User: The target is a Trm112 family protein from a Thermoproteota archaeon: MKFRLLDVLVCPKCNGYPLVLLNYTTETIETQKKPRAVLCKKFCGMKGKSPSKVDLNDCETCLSIEVVAGELVCKSCGARYGIYKGVPSFLIG
The starting design is a 76-residue minibinder: NNEESSFSRKHRARMDRMRRRLKELRRRHPNASPLENFYEQVLEALKDLDDDDAEEFLKEAAVIFEELIEAIKRQQ

Modelled complex:
Amino acid sequence: MKFRLLDVLVCPKCNGYPLVLLNYTTETIETQKKPRAVLCKKFCGMKGKSPSKVDLNDCETCLSIEVVAGELVCKSCGARYGIYKGVPSFLIG
Amino acid sequence: NNEESSFSRKHRARMDRMRRRLKELRRRHPNASPLENFYEQVLEALKDLDDDDAEEFLKEAAVIFEELIEAIKRQQ
Repeated sequence: MKFRLLDVLVCPKCNGYPLVLLNYTTETIETQKKPRAVLCKKFCGMKGKSPSKVDLNDCETCLSIEVVAGELVCKSCGARYGIYKGVPSFLIG
Repeated sequence: NNEESSFSRKHRARMDRMRRRLKELRRRHPNASPLENFYEQVLEALKDLDDDDAEEFLKEAAVIFEELIEAIKRQQ
């Protein structure tokens, strides 16, 4: 899973946004492209801050990383969703 | 002679399919608003992506869309 997907993810239990990523592991991948603009609209999941405070080097780093395992956490309701082999599961338990 | 627009048409077809599935889910599951919000944010994100970035993004978004559908179905 790319960090940039946190820009669009919504908690399926309570509509909370954004989800935050904890206790995660990553793999670096070869990237073919340099972004011409900041990729995210609302939330930079890699830096945990507004996209207005992120530069293109941050986005280039973001595109070179895959999140292969970890937890997505909704701070609004406390729900936790596992990432398994790079795919989030939104089933509880 | 709009070969570039054929790639854009593929993305529209993919988004139209998601929208139809969302509409069906809403009829059977009153708490489908998380999927609605996800869909709208995907639409917004696509506006500024070139075709290669849009393809990569939509591949992941489609996987997540299916996981969200299953979660909503299981919550009833």
Where do they meet?

Expert: The binder's third and fourth helices lie against a nonpolar patch formed by target L5, V8, L9, V10, P12, P88 and F90. Around it sit the target's N-terminus, N15, Y17 and the basic residues R4, K33, R36, K41 and K42. All structures and outcomes here are computed, and none has been confirmed by experiment.

User: Take the starting design as the running best. Is P34K+V42L+F57Y predicted to be deleterious to binding?

Expert: Yes, deleterious in the prediction. Binder Y57 keeps the phenylalanine's contacts with target R4, L5 and V8, but L42 only grazes target V8, which the valine packed against. Binder K34 trades proline's packing on target P12 and N15 for hydrogen bonds to the backbone of P12 and K13. Looser nonpolar packing may be the cost, though no single edit can be blamed.

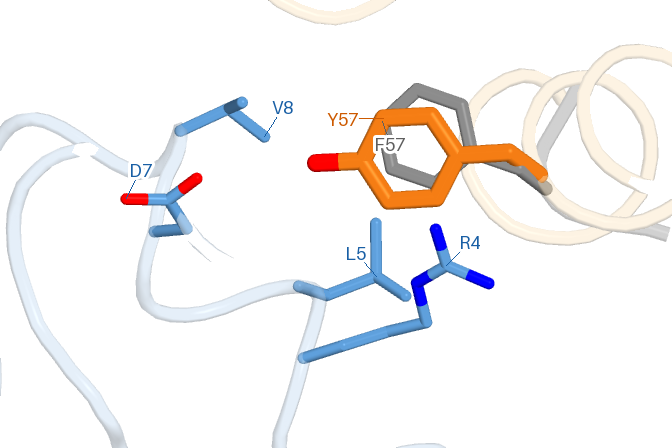
F57Y beside target R4, L5, D7 and V8, with the old side chain gray, the new one orange and the target's residues blue. Dashes in these pictures mark polar contacts in a single prediction; only those that persist from model to model count as bonds in the text.

User: How would you characterise the modelled impact of S33E+D50Q+F57V on the bound state?

Expert: The modelled bound state is greatly destabilised. Binder V57 still reaches target R4 but loses L5 and V8, as suits a side chain much shorter than phenylalanine. Neutral Q50 cannot keep the aspartate's salt bridges to target K33 and R36, and binder E33 loses the serine's hydrogen bond to target N15.

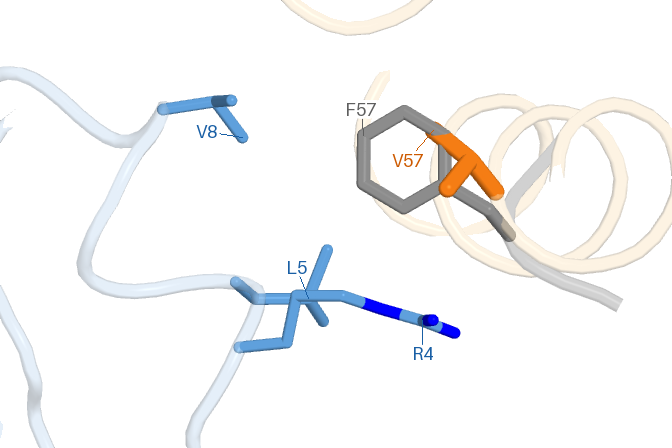
F57V with target R4, L5 and V8.

User: Compare N31S+E60P+L68F with the running best: which is predicted to bind more tightly?

Expert: The running best is. Binder E60 packs against target M1, K2 and L5 and hydrogen-bonds to the K2 backbone, whereas P60 merely brushes L5. Proline also tends to disturb a helix. These effects probably outweigh the contact with target V10 that binder F68 adds to those with P12 and F90. Binder position 31 has no stable contact either way.

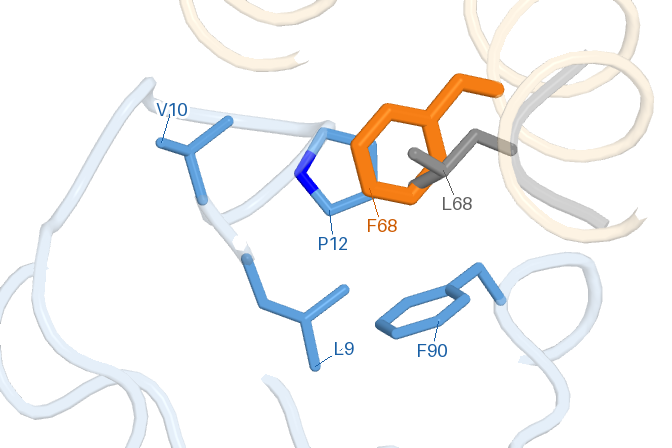
L68F among target L9, V10, P12 and F90.

User: Report the expected binding outcome of F38D+Q41M+A61M.

Expert: Likely much impaired, and the model cannot place the binder with confidence, so the new contacts are unknown. In the running best, binder F38 covers target V8 and L9, Q41 hydrogen-bonds to target K42 and the V8 backbone, and A61 just grazes target L5. Putting a charged aspartate against nonpolar side chains is one plausible cause.

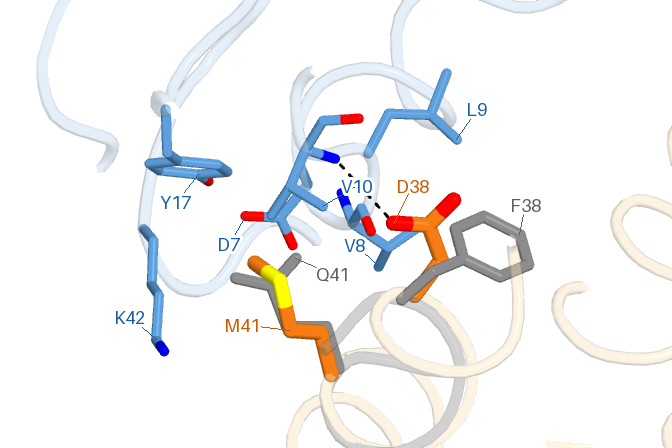
Q41M and F38D near target D7, V8, L9, V10, Y17 and K42.

User: If the binder carried S33G+I64L+Q75V, would its predicted binding get stronger?

Expert: No, predicted binding would stay about the same, so the edits are not kept. Binder L64 packs on target L5, L9 and P88 just as isoleucine does. Binder G33 and V75 give up hydrogen bonds to target N15 and the P12 backbone, which suggests that those peripheral bonds contribute little.

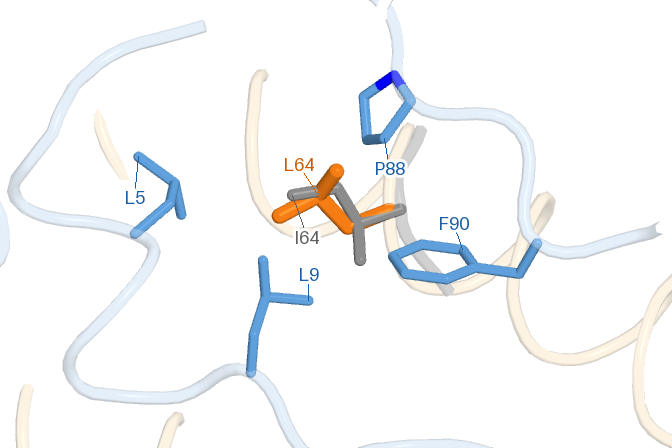
I64L with target L5, L9, P88 and F90.

User: True or false: F57L+I64W+R74A is predicted to bind less tightly than the running best.

Expert: True, it is predicted to bind less tightly. Binder W64 extends its packing to target L72 and F90, but L57 only skims target R4 and L5 and loses V8, while A74 almost lets go of target L91. Extra bulk at binder 64 apparently does not make up for the contacts surrendered elsewhere.

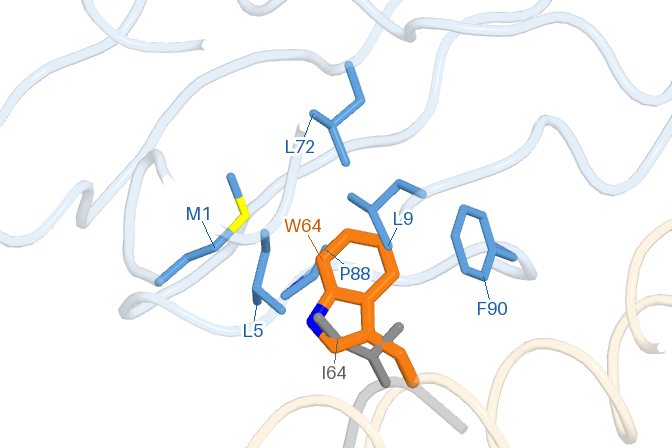
I64W among target M1, L5, L9, L72, P88 and F90.

User: Is Q41L+E44W+E60T deleterious in the prediction?

Expert: Yes, severely so, and no reliable pose emerges. Leucine cannot make binder Q41's side-chain hydrogen bonds, and threonine may be too short to reach the target's N-terminus as E60 does. Binder E44 only grazes target K41, so the old contacts say little about the tryptophan.

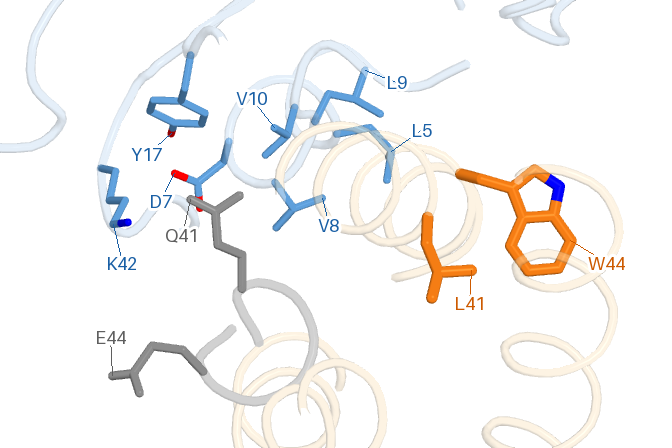
Q41L and E44W, laid onto the running best's pose, with target L5, D7, V8, L9, V10, Y17 and K42.

User: What does Q41H+E60P+L68K do to the modelled bound state?

Expert: The modelled bound state is heavily destabilised, leaving the binder's position uncertain. E60P has already appeared in a milder loss, so its companions here may add to the damage. Lysine at binder 68 puts a charge where leucine rests on target P12 and F90, and histidine may not reproduce binder Q41's hydrogen-bond geometry.

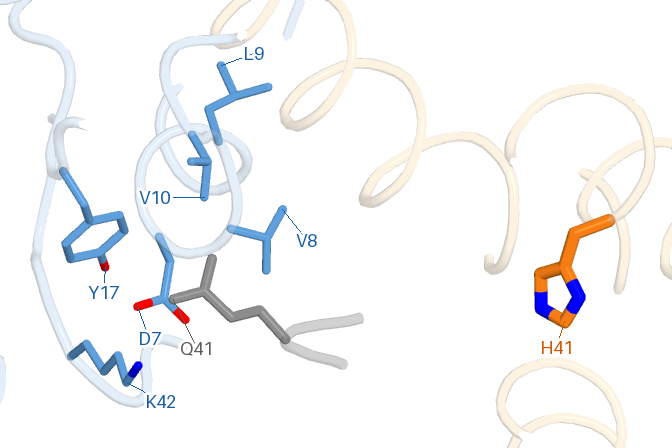
Q41H, overlaid on the running best's pose, with target D7, V8, L9, V10, Y17 and K42.

User: Which should bind more tightly in the model, D50E+F57K+A61V or the running best?

Expert: The running best does in the model, and the variant shifts its pose. Binder K57 keeps target R4 and hydrogen-bonds to the target's L39 backbone, but leaves L5 and V8. Binder E50 keeps its charge yet loses the salt bridges to target K33 and R36, while V61 still only grazes target L5. Binder P34 also comes away from target P12 and N15, so the disturbance reaches well beyond the edits.

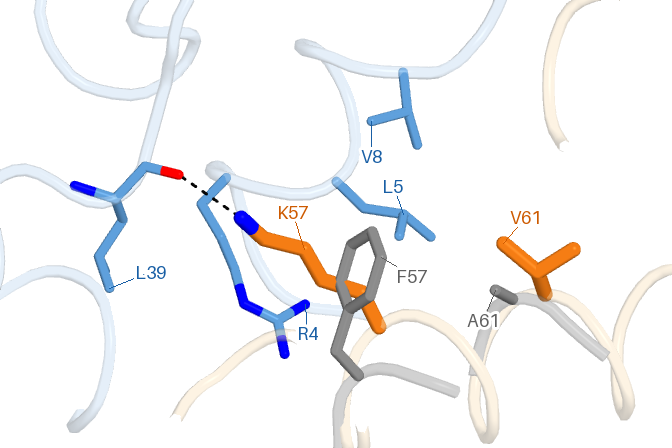
F57K and A61V with target R4, L5, V8 and L39.

User: What binding outcome is expected for Q41Y+D50Y+E67F?

Expert: Likely far weaker than the running best, with no dependable pose. The step removes binder Q41's hydrogen bonding group, the D50 charge that pairs with target K33 and R36, and the E67 side chain lying on target V87 and F90. The new rings may be hard to accommodate together, but their separate effects are unknown.

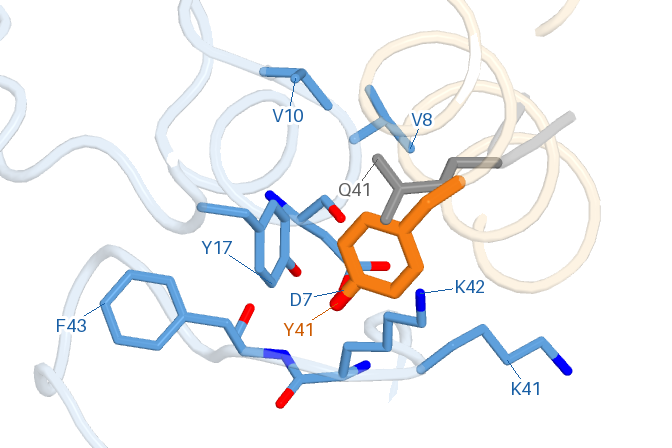
Q41Y, placed on the running best's pose, with target D7, V8, V10, Y17, K41, K42 and F43.

User: Would Q41R+E67A+L68Y strengthen predicted binding?

Expert: Yes, predicted binding gets stronger, and this becomes the running best. Binder Y68 keeps the packing on target P12 and F90 and adds a hydrogen bond to the V10 backbone, a good use of a hydroxyl at the edge of a nonpolar patch. Binder R41 loses the glutamine's hydrogen bonds, so those are evidently dispensable, and its long side chain lies across target V8, Y17 and now V10. Binder A67 keeps target F90 but drops V87. The credit belongs to the edits as a group.

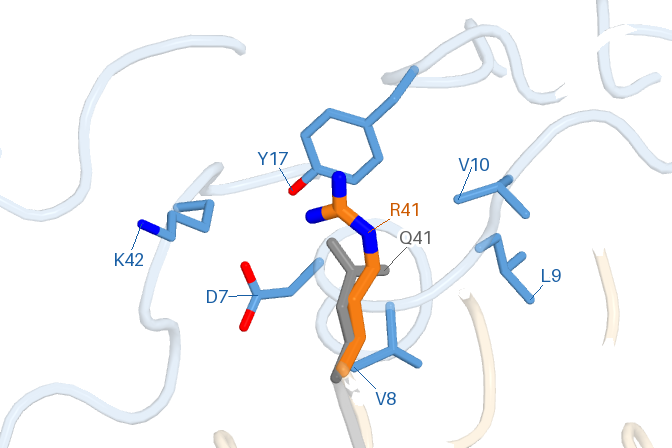
Q41R with target D7, V8, L9, V10, Y17 and K42.

User: True or false: F38M+E44L+E60K binds less tightly in the model than the new running best.

Expert: True, far less tightly in the model. Binder K60 forms a salt bridge with target E66, replacing a like-charge pairing, but loses the packing and backbone hydrogen bond at target K2. Binder M38 keeps target L9 but loses V8, and R41 slips off target V10. Neither the salt bridge nor binder L44's packing on target K41 seems to compensate.

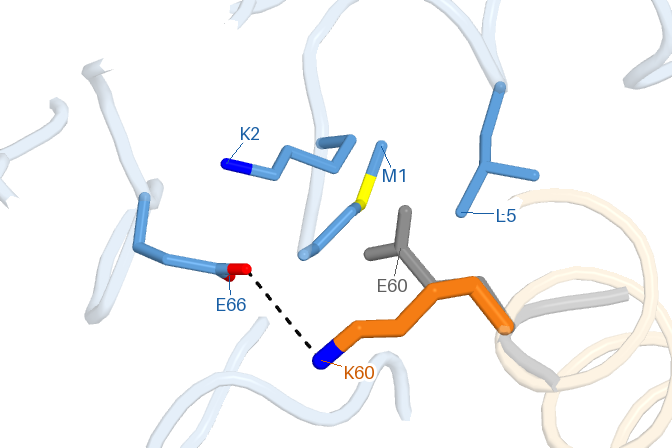
E60K with target M1, K2, L5 and E66.

User: Is P34V+R41Y+Y68L expected to harm binding?

Expert: Yes, it is expected to. Binder L68 packs on target L9, P12 and F90 but cannot hydrogen-bond to the V10 backbone. Binder Y41 keeps the arginine's partners and adds target K42, so tyrosine can fit here, and V34 swaps target N15 for V10. The missing hydrogen bond is a reasonable suspect, though it is not tested alone.

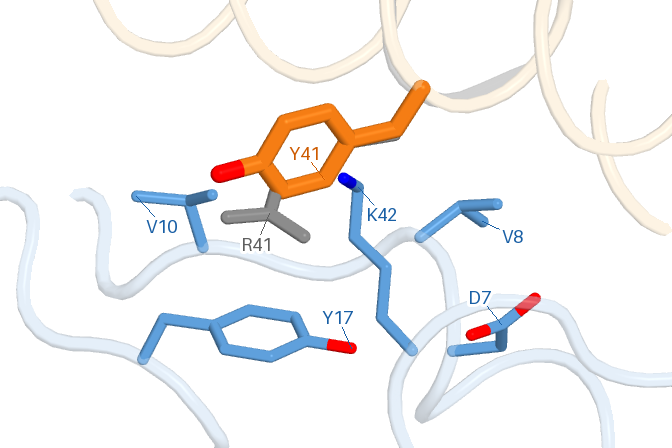
R41Y beside target D7, V8, V10, Y17 and K42.

User: How does D52K+I64T+E70S affect the modelled bound state?

Expert: The modelled bound state is about as stable as before, and the running best stands. Binder K52 loses the salt bridge to target K33, T64 only lightly touches target L5, L9 and P88, and S70 draws back from target L91. Binder E60 gains target M1 and Y68 gains target L9, but the contacts do not fully explain the tolerance.

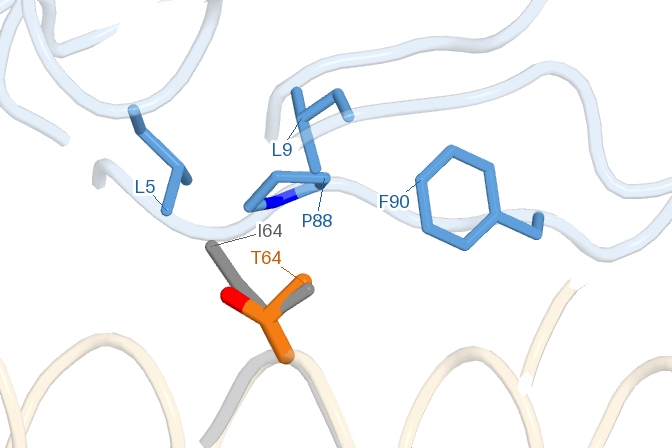
I64T with target L5, L9, P88 and F90.

User: Compare E3L+D53L+E70K with the running best: which is the tighter predicted binder?

Expert: The variant is, and its edits are carried forward. Binder D53 only skirts the target, whereas L53 packs against target K33, P35 and L63. Leucine suits that mix of nonpolar side chains and a lysine's hydrocarbon stem, making it the likeliest contributor, although it is not isolated. Binder position 3 has no stable contact before or after, and K70 loosens the contact with target L91. Target K41 exchanges a salt bridge with binder D48 for a hydrogen bond to the binder's K47 backbone.

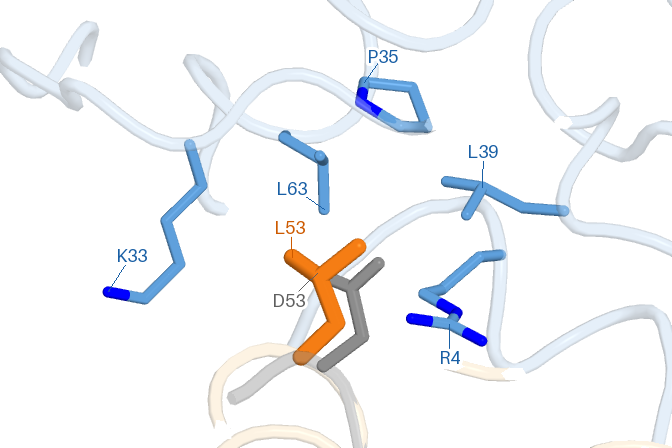
D53L among target R4, K33, P35, L39 and L63.

User: Report the expected outcome of E56L+A67K+R74D relative to that running best.

Expert: Binding is likely comparable, so nothing is kept. Binder K67 reaches target V87 as well as F90, while L56 loses the glutamate's contact with target K33 and D74 only brushes target L91. Small gains and losses may cancel, or these rim positions may matter little.

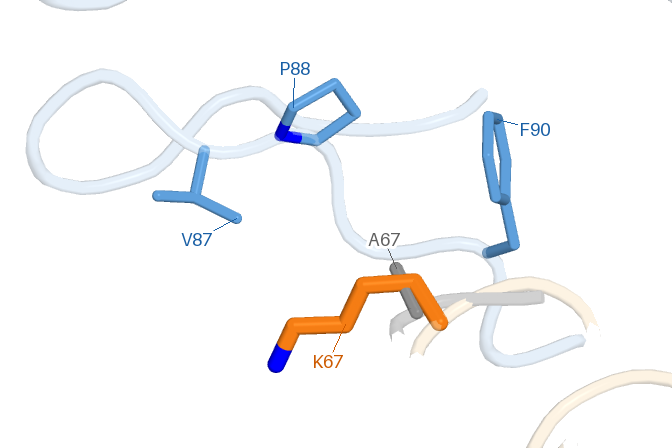
A67K with target V87, P88 and F90.

User: If the binder carried V42E+I64V+Y68F, would modelled binding get stronger?

Expert: No, modelled binding would weaken instead. Binder F68 packs on target L9, P12 and F90 but lacks the hydroxyl that bonds to the V10 backbone. Binder V64 keeps target L5 and loses L9 and P88, while E42 keeps target V8 and gains a salt bridge to R4. Since threonine at binder 64 was tolerated, the lost hydroxyl seems a likelier cause than the smaller side chain.

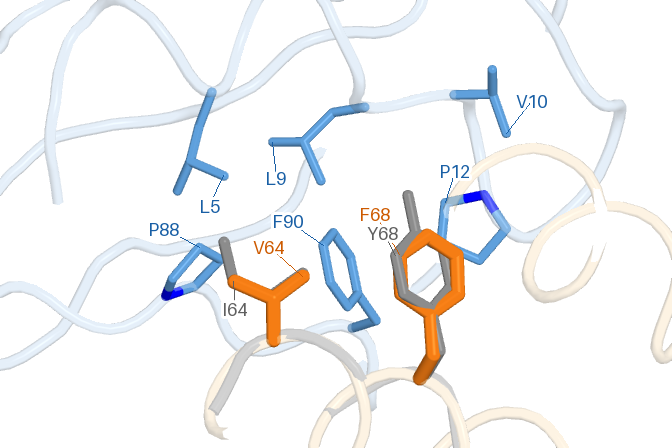
Y68F and I64V with target L5, L9, V10, P12, P88 and F90.

User: True or false: D50E+E56K+E60P is predicted to bind less tightly than the running best.

Expert: True, much less tightly by the prediction, and no trustworthy pose is found. Proline again removes the binder glutamate that bonds to the target's K2 backbone. Binder K56 would bring a positive charge near target K33, and the longer E50 may miss the aspartate's salt bridge to target R36.

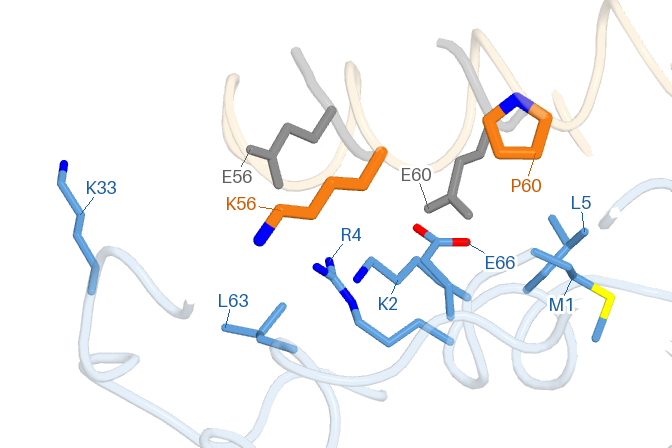
E60P and E56K, laid onto the running best's pose, with target M1, K2, R4, L5, K33, L63 and E66.

User: Which design is best overall?

Expert: It is the starting design with E3L+Q41R+D53L+E67A+L68Y+E70K, which has a confidently modelled interface and is predicted to bind better than the start: NNLESSFSRKHRARMDRMRRRLKELRRRHPNASPLENFYERVLEALKDLDDDLAEEFLKEAAVIFEAYIKAIKRQQ

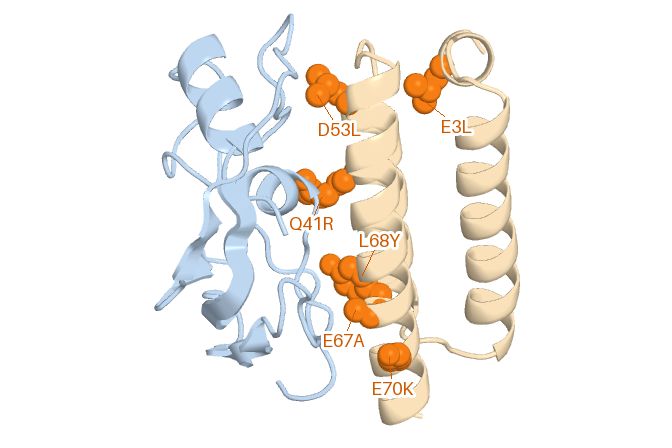
The whole final complex, with the target pale blue, the binder pale orange and the side chains that differ from the start as orange spheres.

User: What does this target want from a binder?

Expert: Every step combines edits, so each preference is an inference. The predictions favor phenylalanines at binder 38 and 57 to cover target L5, V8 and L9, with arginine at binder 41 lying across target V8, V10 and Y17. They favor tyrosine at binder 68, packing on target P12 and F90 while bonding to the V10 backbone, and leucine at binder 53 against target K33, P35 and L63. They also favor keeping binder E60 at the target's K2 backbone, despite nearby target E66, and binder D50 opposite target R36.

Binder 64 accepts isoleucine, leucine or threonine in the combinations tried, and rim positions 67, 70, 74 and 75 look flexible. The predictions argue against replacing binder F38, D50, F57 or E60, removing the Y68 hydroxyl, putting proline at binder 60, or placing charges on the target's nonpolar patch.